# Substitutions in an antibody Fv against tRNA 2-thiouridine synthesizing protein A

The target was tRNA 2-thiouridine synthesizing protein A from Brucellaceae.

Target sequence: MSMSEEKQAVIYDLRGLNCPLPVLKTRRKLQDMASKDVLEVRTTDPMSRLDIPHFCANEGHTIIHQENDGVIFTFRIQKA

Starting Fv, numbered sequentially along each chain: VH: QVQLVQSGAEVKKPGASVKVSCKASGYTSTLYIMHWVRQAPGQGLEWMGYIFVGDGFPKYHQNFKDRVTMTRDTSISTAYMELSRLRSDDTAVYYCARYEYKYPEMKFRTYWGQGTTVTVSS VL: DIVMSQSPSSLSASVGDRVTITCKSSQSLEFSDDGLNIVAWYQQKPGKSPKLLIYWGSNLASGVPDRFSGSGSGTDFTLTISSLQPEDFATYYCQQELQGYTFGQGTKLEIK

Co-folded model of the target and the binder:
């Protein structure tokens, strides 16, 4: 029997939203998730590249992957 | 305190371009959004777009996307707005505005330049 | 674009009056989970740059007197001045900040 199951990332599409909404909605979404759950947040607001990492550091969540294609910013976050 | 000082008034002919500068002074950072807003005589405020100063990524309102270019030079803390193919109805005061907040404080602040009058006449 | 419609276009009032200015958005600016409304109110005096009064629906900006307040939700928003002062002669703008940053057309407040 496998000793663990990989958590599937929950996709959270926040494209088109301006600050402060991406960070606030990310915080709210994670509040409803269990420890070690993975949330993938997608944004287009450039301030999210400051806000989401700062929020994660503040609350102890881990950004396990982060990417930027010049238009869409993607954050894969594991809840503490 | 952040202060925004804009370049001086401009008089242009139809078909020309204008480039307005906005220099930030005081306590400064490159991690903010600079908006551009204009106001024609006797009219309301019209949002033109913004630039994220950190990497220079702009977003333009649909009405300006074909004629406006927003840039910045972080080495001198200056943002620029260039509007091309000017028409008489581009006569307005042009403002830069820095929108700012920090998580988790969630206190929103704005800083506005003094405005730059651009007059387009034949 | 989200369209912001202000009313009235102008009004006259006396010092001490309670004044209300309304703004209606073409789509909701509220998120029910948070109750946050992504709307701001600005004051502009003749020849001056705009000044932030209220942000995110009801938050009073730093240095703004508490006679100013913002209220409303969804698509309907109100700026209230509880006791009009002579320095409140100005034009007032609402602004949606949810998607883009569009302004209402303005309300000119004249003091009798």
């Amino acid at each position: 029997m496998s000793m663990s199951e990989e958590k599937q990332a929950v996709i959270y599409d926040l494209r088109g939203l301006n600050c402060p909404l991406p960070v606030l909605k990310t915080r709210r979404k994670l509040q409803d998730m269990a420890s070690k759950d993975v949330l993938e947040v997608r944004t287009t607001d450039p301030m999210s590249r400051l806000d989401i990492p700062h929020f994660c550091a503040n609350e102890g969540h881990t950004i396990i992957h982060q990417e930027n294609d010049g238009v869409i910013f993607t954050f894969r976050i594991q809840k503490a | 305190q952040v202060q925004l000082v804009q370049s001086g008034a401009e008089v242009k002919k139809p078909g020309a371009s204008v480039k307005v500068s906005c220099k930030a002074s005081g306590y400064t950072s490159t991690l903010y959004i600079m908006h551009w807003v204009r106001q024609a005589p006797g009219q309301g405020l019209e949002w033109m777009g913004y630039i994220f100063v950190g990497d220079g990524f702009p977003k333009y309102h649909q009405n300006f996307k074909d004629r406006v270019t927003m840039t910045r030079d972080t080495s001198i803390s200056t943002a620029y707005m260039e509007l091309s193919r000017l028409r008489s109805d581009d006569t307005a005061v042009y403002y830069c505005a820095r929108y700012e907040y920090k998580y988790p404080e969630m206190k929103f602040r704005t800083y506005w330049g003094q405005g730059t009058t651009v007059t387009v006449s034949s | 674009d989200i369209v912001m419609s202000q009313s009235p276009s102008s009004l006259s009032a006396s010092v001490g009056d309670r004044v209300t200015i309304t703004c209606k958005s073409s789509q909701s600016l509220e998120f029910s989970d948070d109750g946050l409304n992504i709307v701001a109110w600005y004051q502009q005096k003749p020849g001056k740059s705009p000044k932030l009064l209220i942000y995110w629906g009801s938050n009073l900006a730093s240095g703004v007197p508490d006679r100013f307040s913002g209220s409303g939700s969804g698509t309907d928003f109100t700026l209230t001045i509880s006791s009009l002062q002579p320095e409140d002669f100005a034009t007032y703008y609402c602004q949606q900040e949810l998607q883009g940053y569009t302004f209402g057309q303005g309300t000119k407040l004249e003091i009798k």

All structures and binding outcomes here were predicted by computation, and none was measured.

## Heavy Tyr103 to Thr

Heavy Tyr103, in CDR-H3, lay against target Val23 and Phe55, with hydrogen bonds to His54 and Glu59. With threonine there, the modelled interface deteriorated sharply. No reliable pose emerged, but threonine was probably too short to replace the ring against these helices.

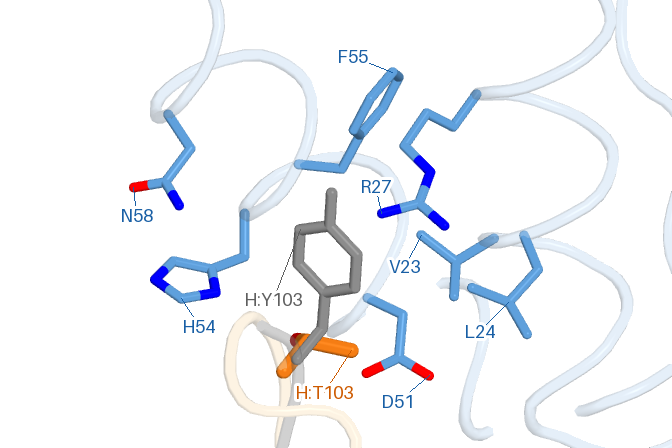
Heavy Tyr103 to Thr overlaid on the earlier pose near target Val23, His54 and Phe55, with the old side chain gray, the new orange and the target blue. Each close-up shows one of several predicted models, with close polar atoms joined by dashes; the text follows the consensus of the predictions, so the two can differ.

## Heavy Ile33 to Arg and heavy Phe52 to Tyr

Heavy Ile33 in CDR-H1 touched target Met47, and heavy Phe52 in CDR-H2 covered Pro46 and Met47. The substitutions were predicted to be severely damaging, and the variant could not be placed with confidence. A long charged side chain, an added hydroxyl or both may have disturbed this nonpolar patch.

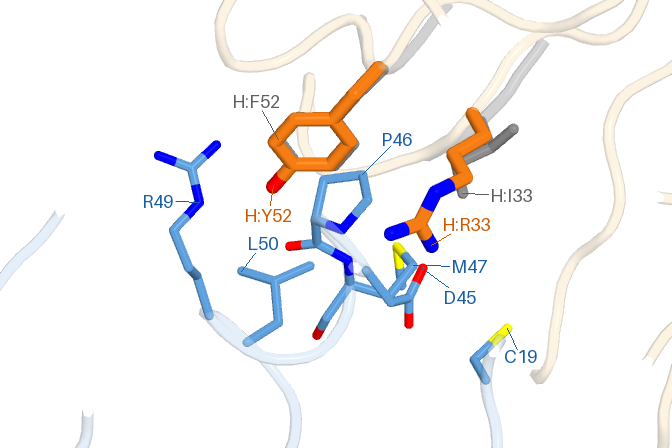
Heavy Ile33 to Arg and Phe52 to Tyr, overlaid on the earlier pose near target Pro46 and Met47.

## Heavy Met106 to Leu and light Ile38 to Phe

Heavy Met106 in CDR-H3 contacted target Pro20 and Leu24, while light Ile38 in CDR-L1 met Leu21. The modelled interface improved, and this variant became the working design. The leucine kept only Pro20, but the phenylalanine spanned Pro20 and Leu21, and light Asp33 gained a salt bridge to target Arg28. Broader hydrophobic cover by the ring may have helped, though neither substitution was tested alone.

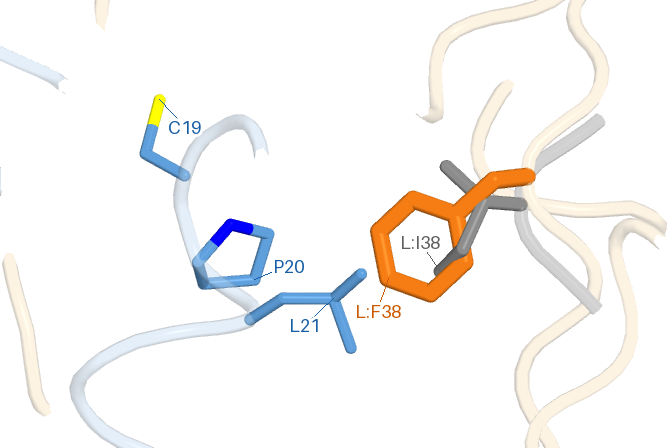
Light Ile38 to Phe beside target Cys19, Pro20 and Leu21.

## Heavy Tyr50 to Ile and heavy Tyr103 to His

Heavy Tyr50 in CDR-H2 rested on target Pro46, and heavy Tyr103 on Val23, Asp51 and Phe55. Replacing both was predicted to destabilize the complex greatly. The pose was uncertain, so the loss of broad aromatic surface at either site is only a plausible cause.

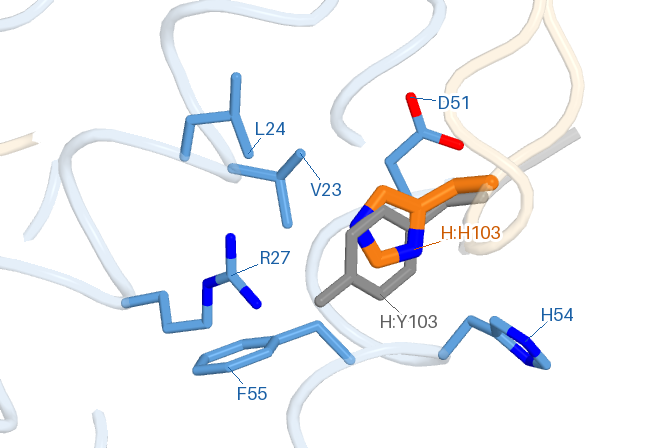
Heavy Tyr103 to His near target Val23, Asp51 and Phe55.

## Light Leu36 to Met and light Phe38 to Ala

In CDR-L1, light Leu36 grazed target Leu24, and light Phe38 covered Pro20 and Leu21. The modelled interaction got weaker. Methionine engaged Leu24 more fully, but alanine made no lasting contact, and light Asp34 lost its salt bridge to target Arg27. Removing the ring probably cost more than methionine returned.

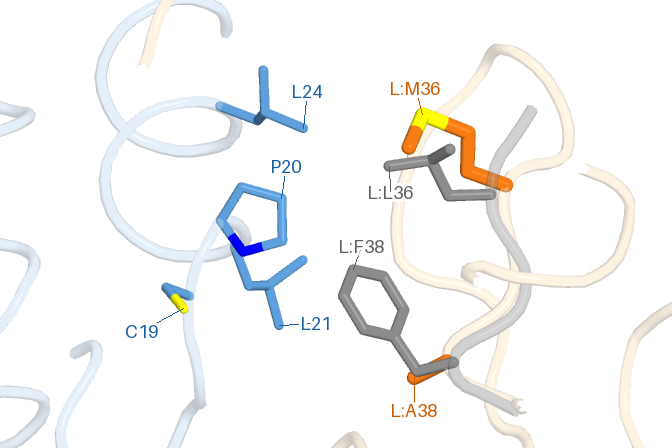
Light Leu36 to Met and Phe38 to Ala near target Pro20, Leu21 and Leu24.

## Light Leu98 to Gly and light Tyr101 to Val

In CDR-L3, light Leu98 touched target Leu21 and made backbone hydrogen bonds with Asn18, against which light Tyr101 lay. The pair was predicted to be strongly deleterious, and gave no dependable pose. Glycine may have loosened the loop, while valine offered less surface to enclose the asparagine.

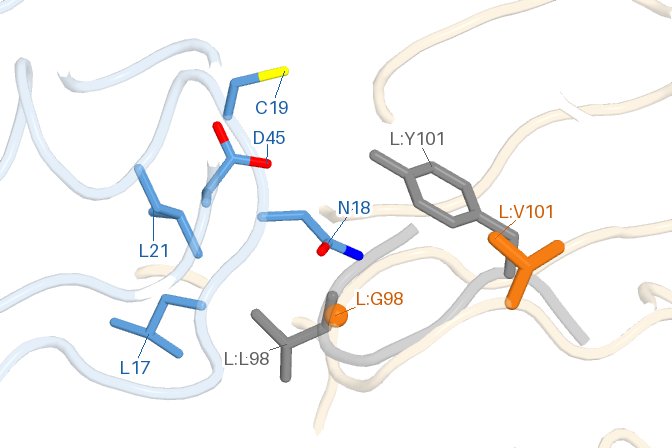
Light Leu98 to Gly and Tyr101 to Val, overlaid on the earlier pose near target Asn18 and Leu21.

## Heavy Tyr101 to Ser

Heavy Tyr101 in CDR-H3 sat among target Cys19, Pro20 and Met47 and hydrogen-bonded to Asp51. This substitution alone made the modelled interaction much weaker. Serine only brushed the site, suggesting that a hydroxyl was of little use without a ring to fill the space and carry it to Asp51.

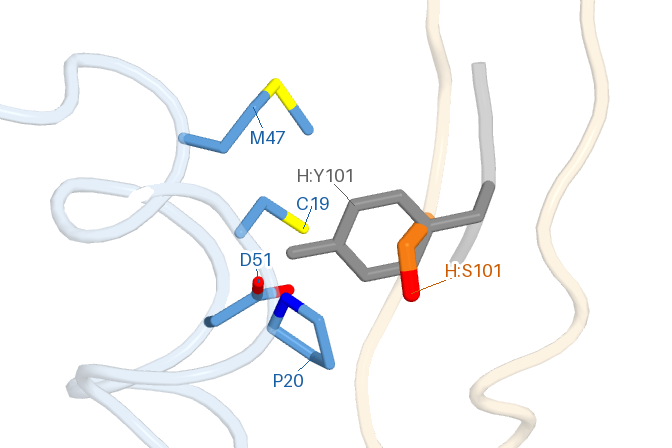
Heavy Tyr101 to Ser among target Cys19, Pro20, Met47 and Asp51.

## Heavy Ser29 to Phe and light Gln99 to Ile

Heavy Ser29 in CDR-H1 had no consistent partner, and light Gln99 in CDR-L3 leaned on target Leu17. The variant was predicted to destabilize the complex. Phenylalanine found no partner either, and isoleucine merely skimmed target Gly16 and Asn18. A branched side chain may have fitted this loop less well than flexible glutamine.

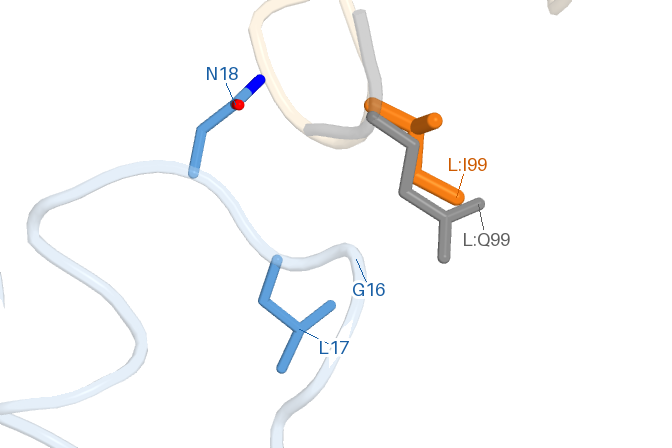
Light Gln99 to Ile beside target Gly16, Leu17 and Asn18.

## Heavy Tyr103 to Val and light Tyr101 to Asn

The heavy tyrosine contacted target Val23, Asp51 and Phe55, and the light one Asn18. With both exchanged, the modelled interface deteriorated severely and the binding mode was unresolved. Either ring could have mattered, although the earlier threonine variant had already implicated heavy Tyr103.

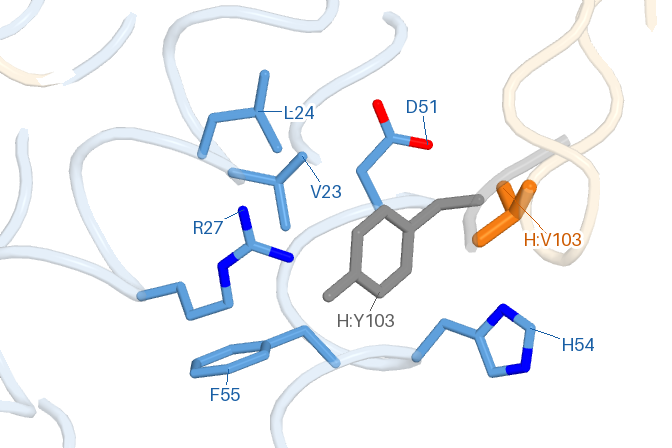
Heavy Tyr103 to Val, overlaid on the earlier pose near target Val23, Asp51 and Phe55.

## Heavy Pro104 to Asp and light Glu97 to Thr

Heavy Pro104 in CDR-H3 scarcely reached target His54, and light Glu97 in CDR-L3 had a backbone hydrogen bond with Asn18. The changes were predicted to be highly damaging. There was no trustworthy pose to explain this, but proline may have held the loop carrying heavy Tyr101 and Tyr103 in shape.

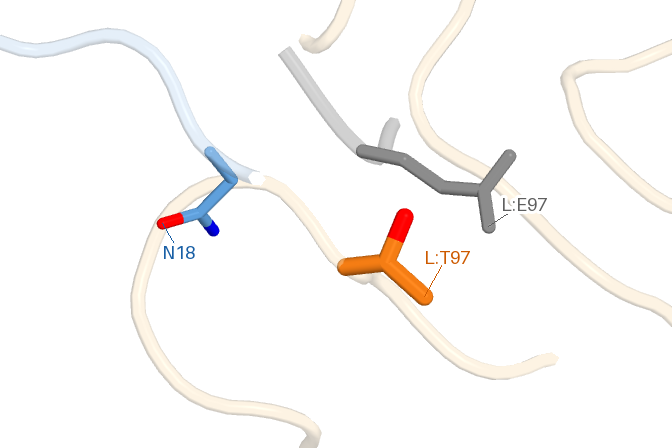
Light Glu97 to Thr beside target Asn18.

## Heavy Tyr101 to Arg and light Asp34 to Glu

Heavy Tyr101 lay between target Cys19, Pro20, Met47 and Asp51, while light Asp34 in CDR-L1 touched Leu24 and paired with Arg27. The modelled interaction became far weaker. Arginine kept Met47 and formed a salt bridge with Asp51 but gave up Cys19 and Pro20, and glutamate retained only Arg27. Charge pairing apparently could not make up for lost packing.

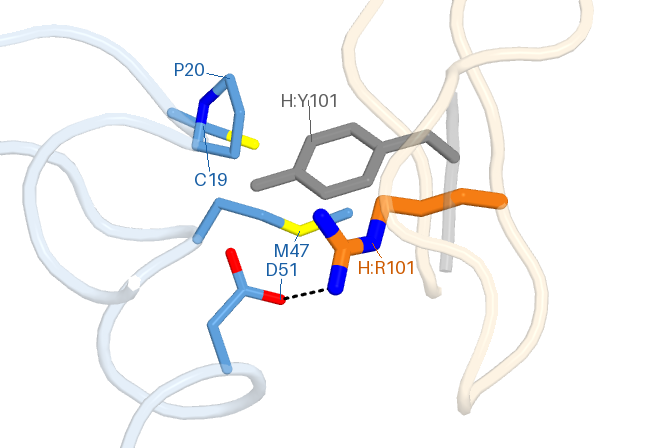
Heavy Tyr101 to Arg among target Cys19, Pro20, Met47 and Asp51.

## Heavy Phe52 to Leu and light Gln99 to Ser

Heavy Phe52 covered target Pro46 and Met47, and light Gln99 met Leu17. Shrinking both was predicted to be strongly deleterious. Leucine kept the same partners, serine lost Leu17, and the salt bridge from light Asp33 to target Arg28 disappeared. Several small losses may have added up, though the contacts did not clearly explain so large a drop.

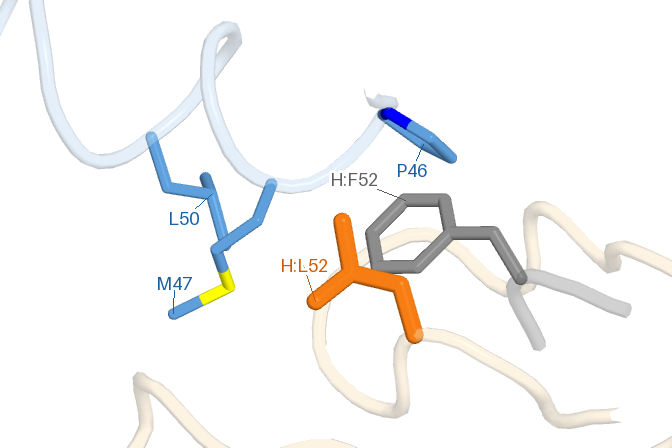
Heavy Phe52 to Leu near target Pro46, Met47 and Leu50.

## Heavy Ile33 to Asn and light Glu97 to Ile

Heavy Ile33 touched target Pro46 and Met47, and light Glu97 had its backbone hydrogen bond with Asn18. The pair was predicted to be beneficial and was carried into the working design. Asparagine traded the nonpolar contacts for a hydrogen bond to target Asp45, while light Ile97 preserved the backbone bond. The new polar partner for Asp45 is a likely contributor, but the two effects were not separated.

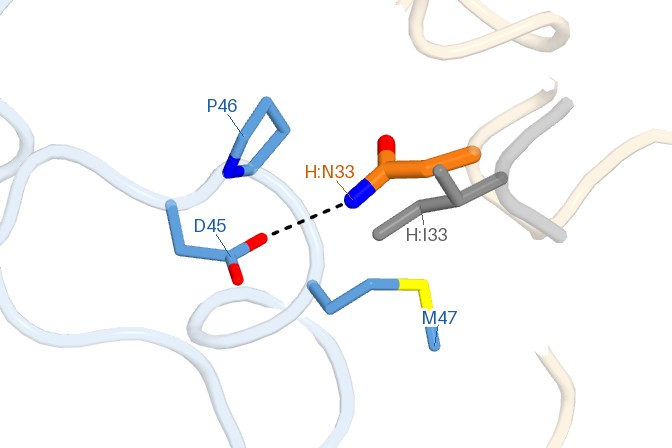
Heavy Ile33 to Asn beside target Asp45, Pro46 and Met47.

## Light Asp34 to Tyr

In the working design, light Asp34 formed a salt bridge with target Arg27. Tyrosine was predicted to stabilize the complex, and it was kept. It hydrogen-bonded to Arg27 and lay against target Leu24, so it probably gained hydrophobic burial while still offering the arginine a polar partner.

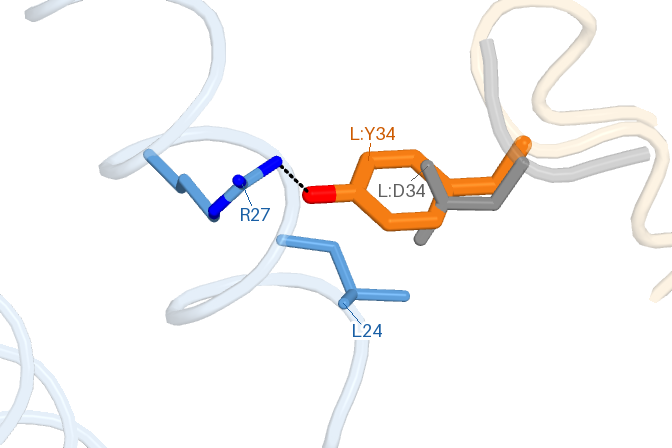
Light Asp34 to Tyr beside target Leu24 and Arg27.

## Heavy Asn33 to Asp and light Phe38 to Ala

Heavy Asn33 hydrogen-bonded to target Asp45, and light Phe38 rested on Leu21. The modelled interface deteriorated greatly. The new aspartate put a negative charge next to Asp45, and alanine again fell short of the target. Repulsion and lost packing probably both contributed.

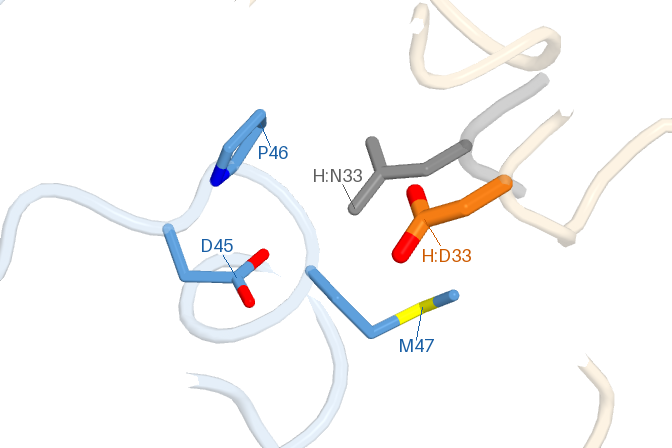
Heavy Asn33 to Asp beside target Asp45, Pro46 and Met47.

## Light Asp33 to Gln

Light Asp33, in CDR-L1, lay against target Arg28 and formed a salt bridge with it. The neutral amide was predicted to be very damaging. Glutamine still touched Arg28 but could not form the ion pair, which suggests that charge was what counted here.

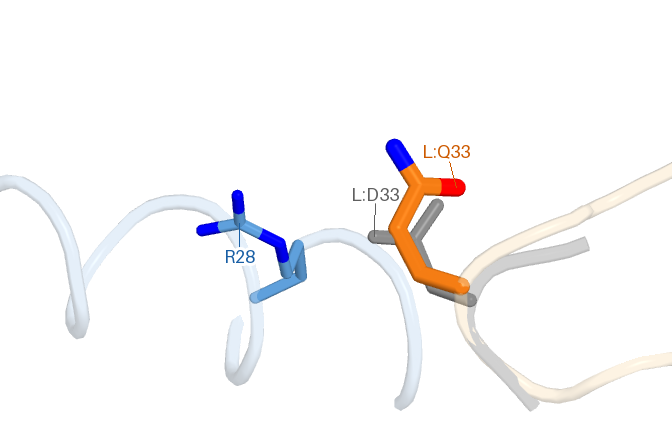
Light Asp33 to Gln beside target Arg28.

## Heavy Tyr101 to Val and light Phe38 to Leu

Heavy Tyr101 engaged target Cys19, Pro20, Met47 and Asp51, and light Phe38 touched Leu21. The modelled interaction got much weaker. Leucine still reached Leu21, whereas valine kept only Pro20 and lost the hydrogen bond. Given the serine result, the missing tyrosine was the likelier cause.

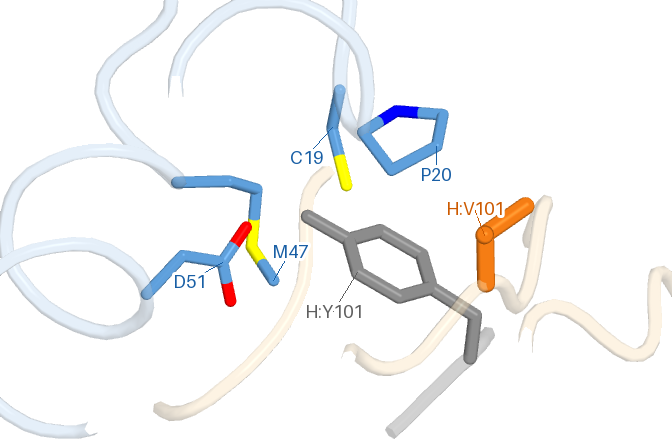
Heavy Tyr101 to Val among target Cys19, Pro20, Met47 and Asp51.

## Heavy Leu106 to Tyr and light Gln99 to Ile

Heavy Leu106 contacted target Pro20 and Leu24, and light Gln99 lay along Gly16 and Leu17. The combination was predicted to be deleterious. Tyrosine additionally reached target Val23 and Arg27, but heavy Tyr103 lost Val23 and Leu24, and isoleucine lost Gly16. The new ring may have crowded its neighbor, although light Ile99 had also appeared in an earlier setback.

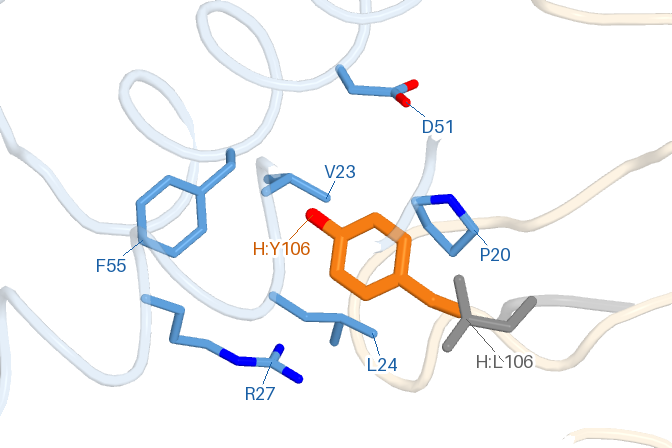
Heavy Leu106 to Tyr near target Pro20, Val23, Leu24 and Arg27.

## The final design and what this target wants

The best design was the one completed by light Asp34 to Tyr, which also carried heavy Ile33 to Asn, heavy Met106 to Leu, light Ile38 to Phe and light Glu97 to Ile. Its interface was confidently modelled and predicted to be far better than the starting one.

Final sequence: VH: QVQLVQSGAEVKKPGASVKVSCKASGYTSTLYNMHWVRQAPGQGLEWMGYIFVGDGFPKYHQNFKDRVTMTRDTSISTAYMELSRLRSDDTAVYYCARYEYKYPELKFRTYWGQGTTVTVSS VL: DIVMSQSPSSLSASVGDRVTITCKSSQSLEFSDYGLNFVAWYQQKPGKSPKLLIYWGSNLASGVPDRFSGSGSGTDFTLTISSLQPEDFATYYCQQILQGYTFGQGTKLEIK

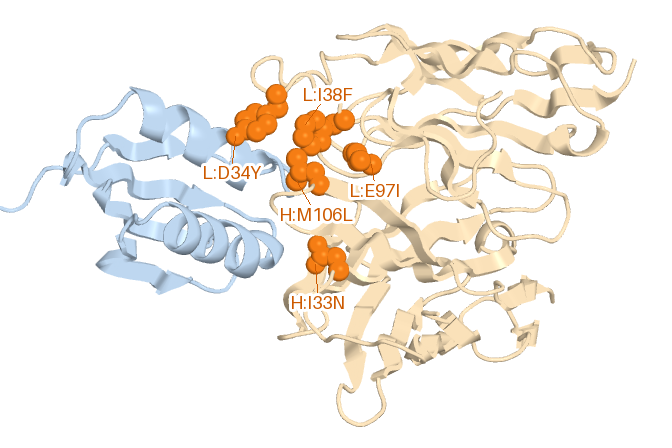
The final complex, with the target pale blue, the binder pale orange and side chains that differ from the start as orange spheres.

The predictions favored an aromatic core in CDR-H3. Heavy Tyr101 filled the space by target Pro20 and Met47 and bonded to Asp51, while heavy Tyr103 covered Val23 and Phe55. Every variant that replaced either fared far worse. Around them, the favored designs had heavy Leu106 and light Phe38 on the hydrophobic patch of target Pro20, Leu21 and Leu24, heavy Tyr50 and Phe52 on target Pro46, and the CDR-L3 backbone and light Tyr101 around target Asn18. The evidence for these came only from paired substitutions.

At the charged sites, the models preferred a neutral hydrogen-bond donor at heavy 33 facing target Asp45, an acid at light 33 facing target Arg28, and a tyrosine at light 34 serving both target Leu24 and Arg27. They argued against shrinking the interface rings, placing an acid beside target Asp45, or giving up packing for a salt bridge, and more tentatively against changing heavy Pro104, light Leu98 or light Gln99.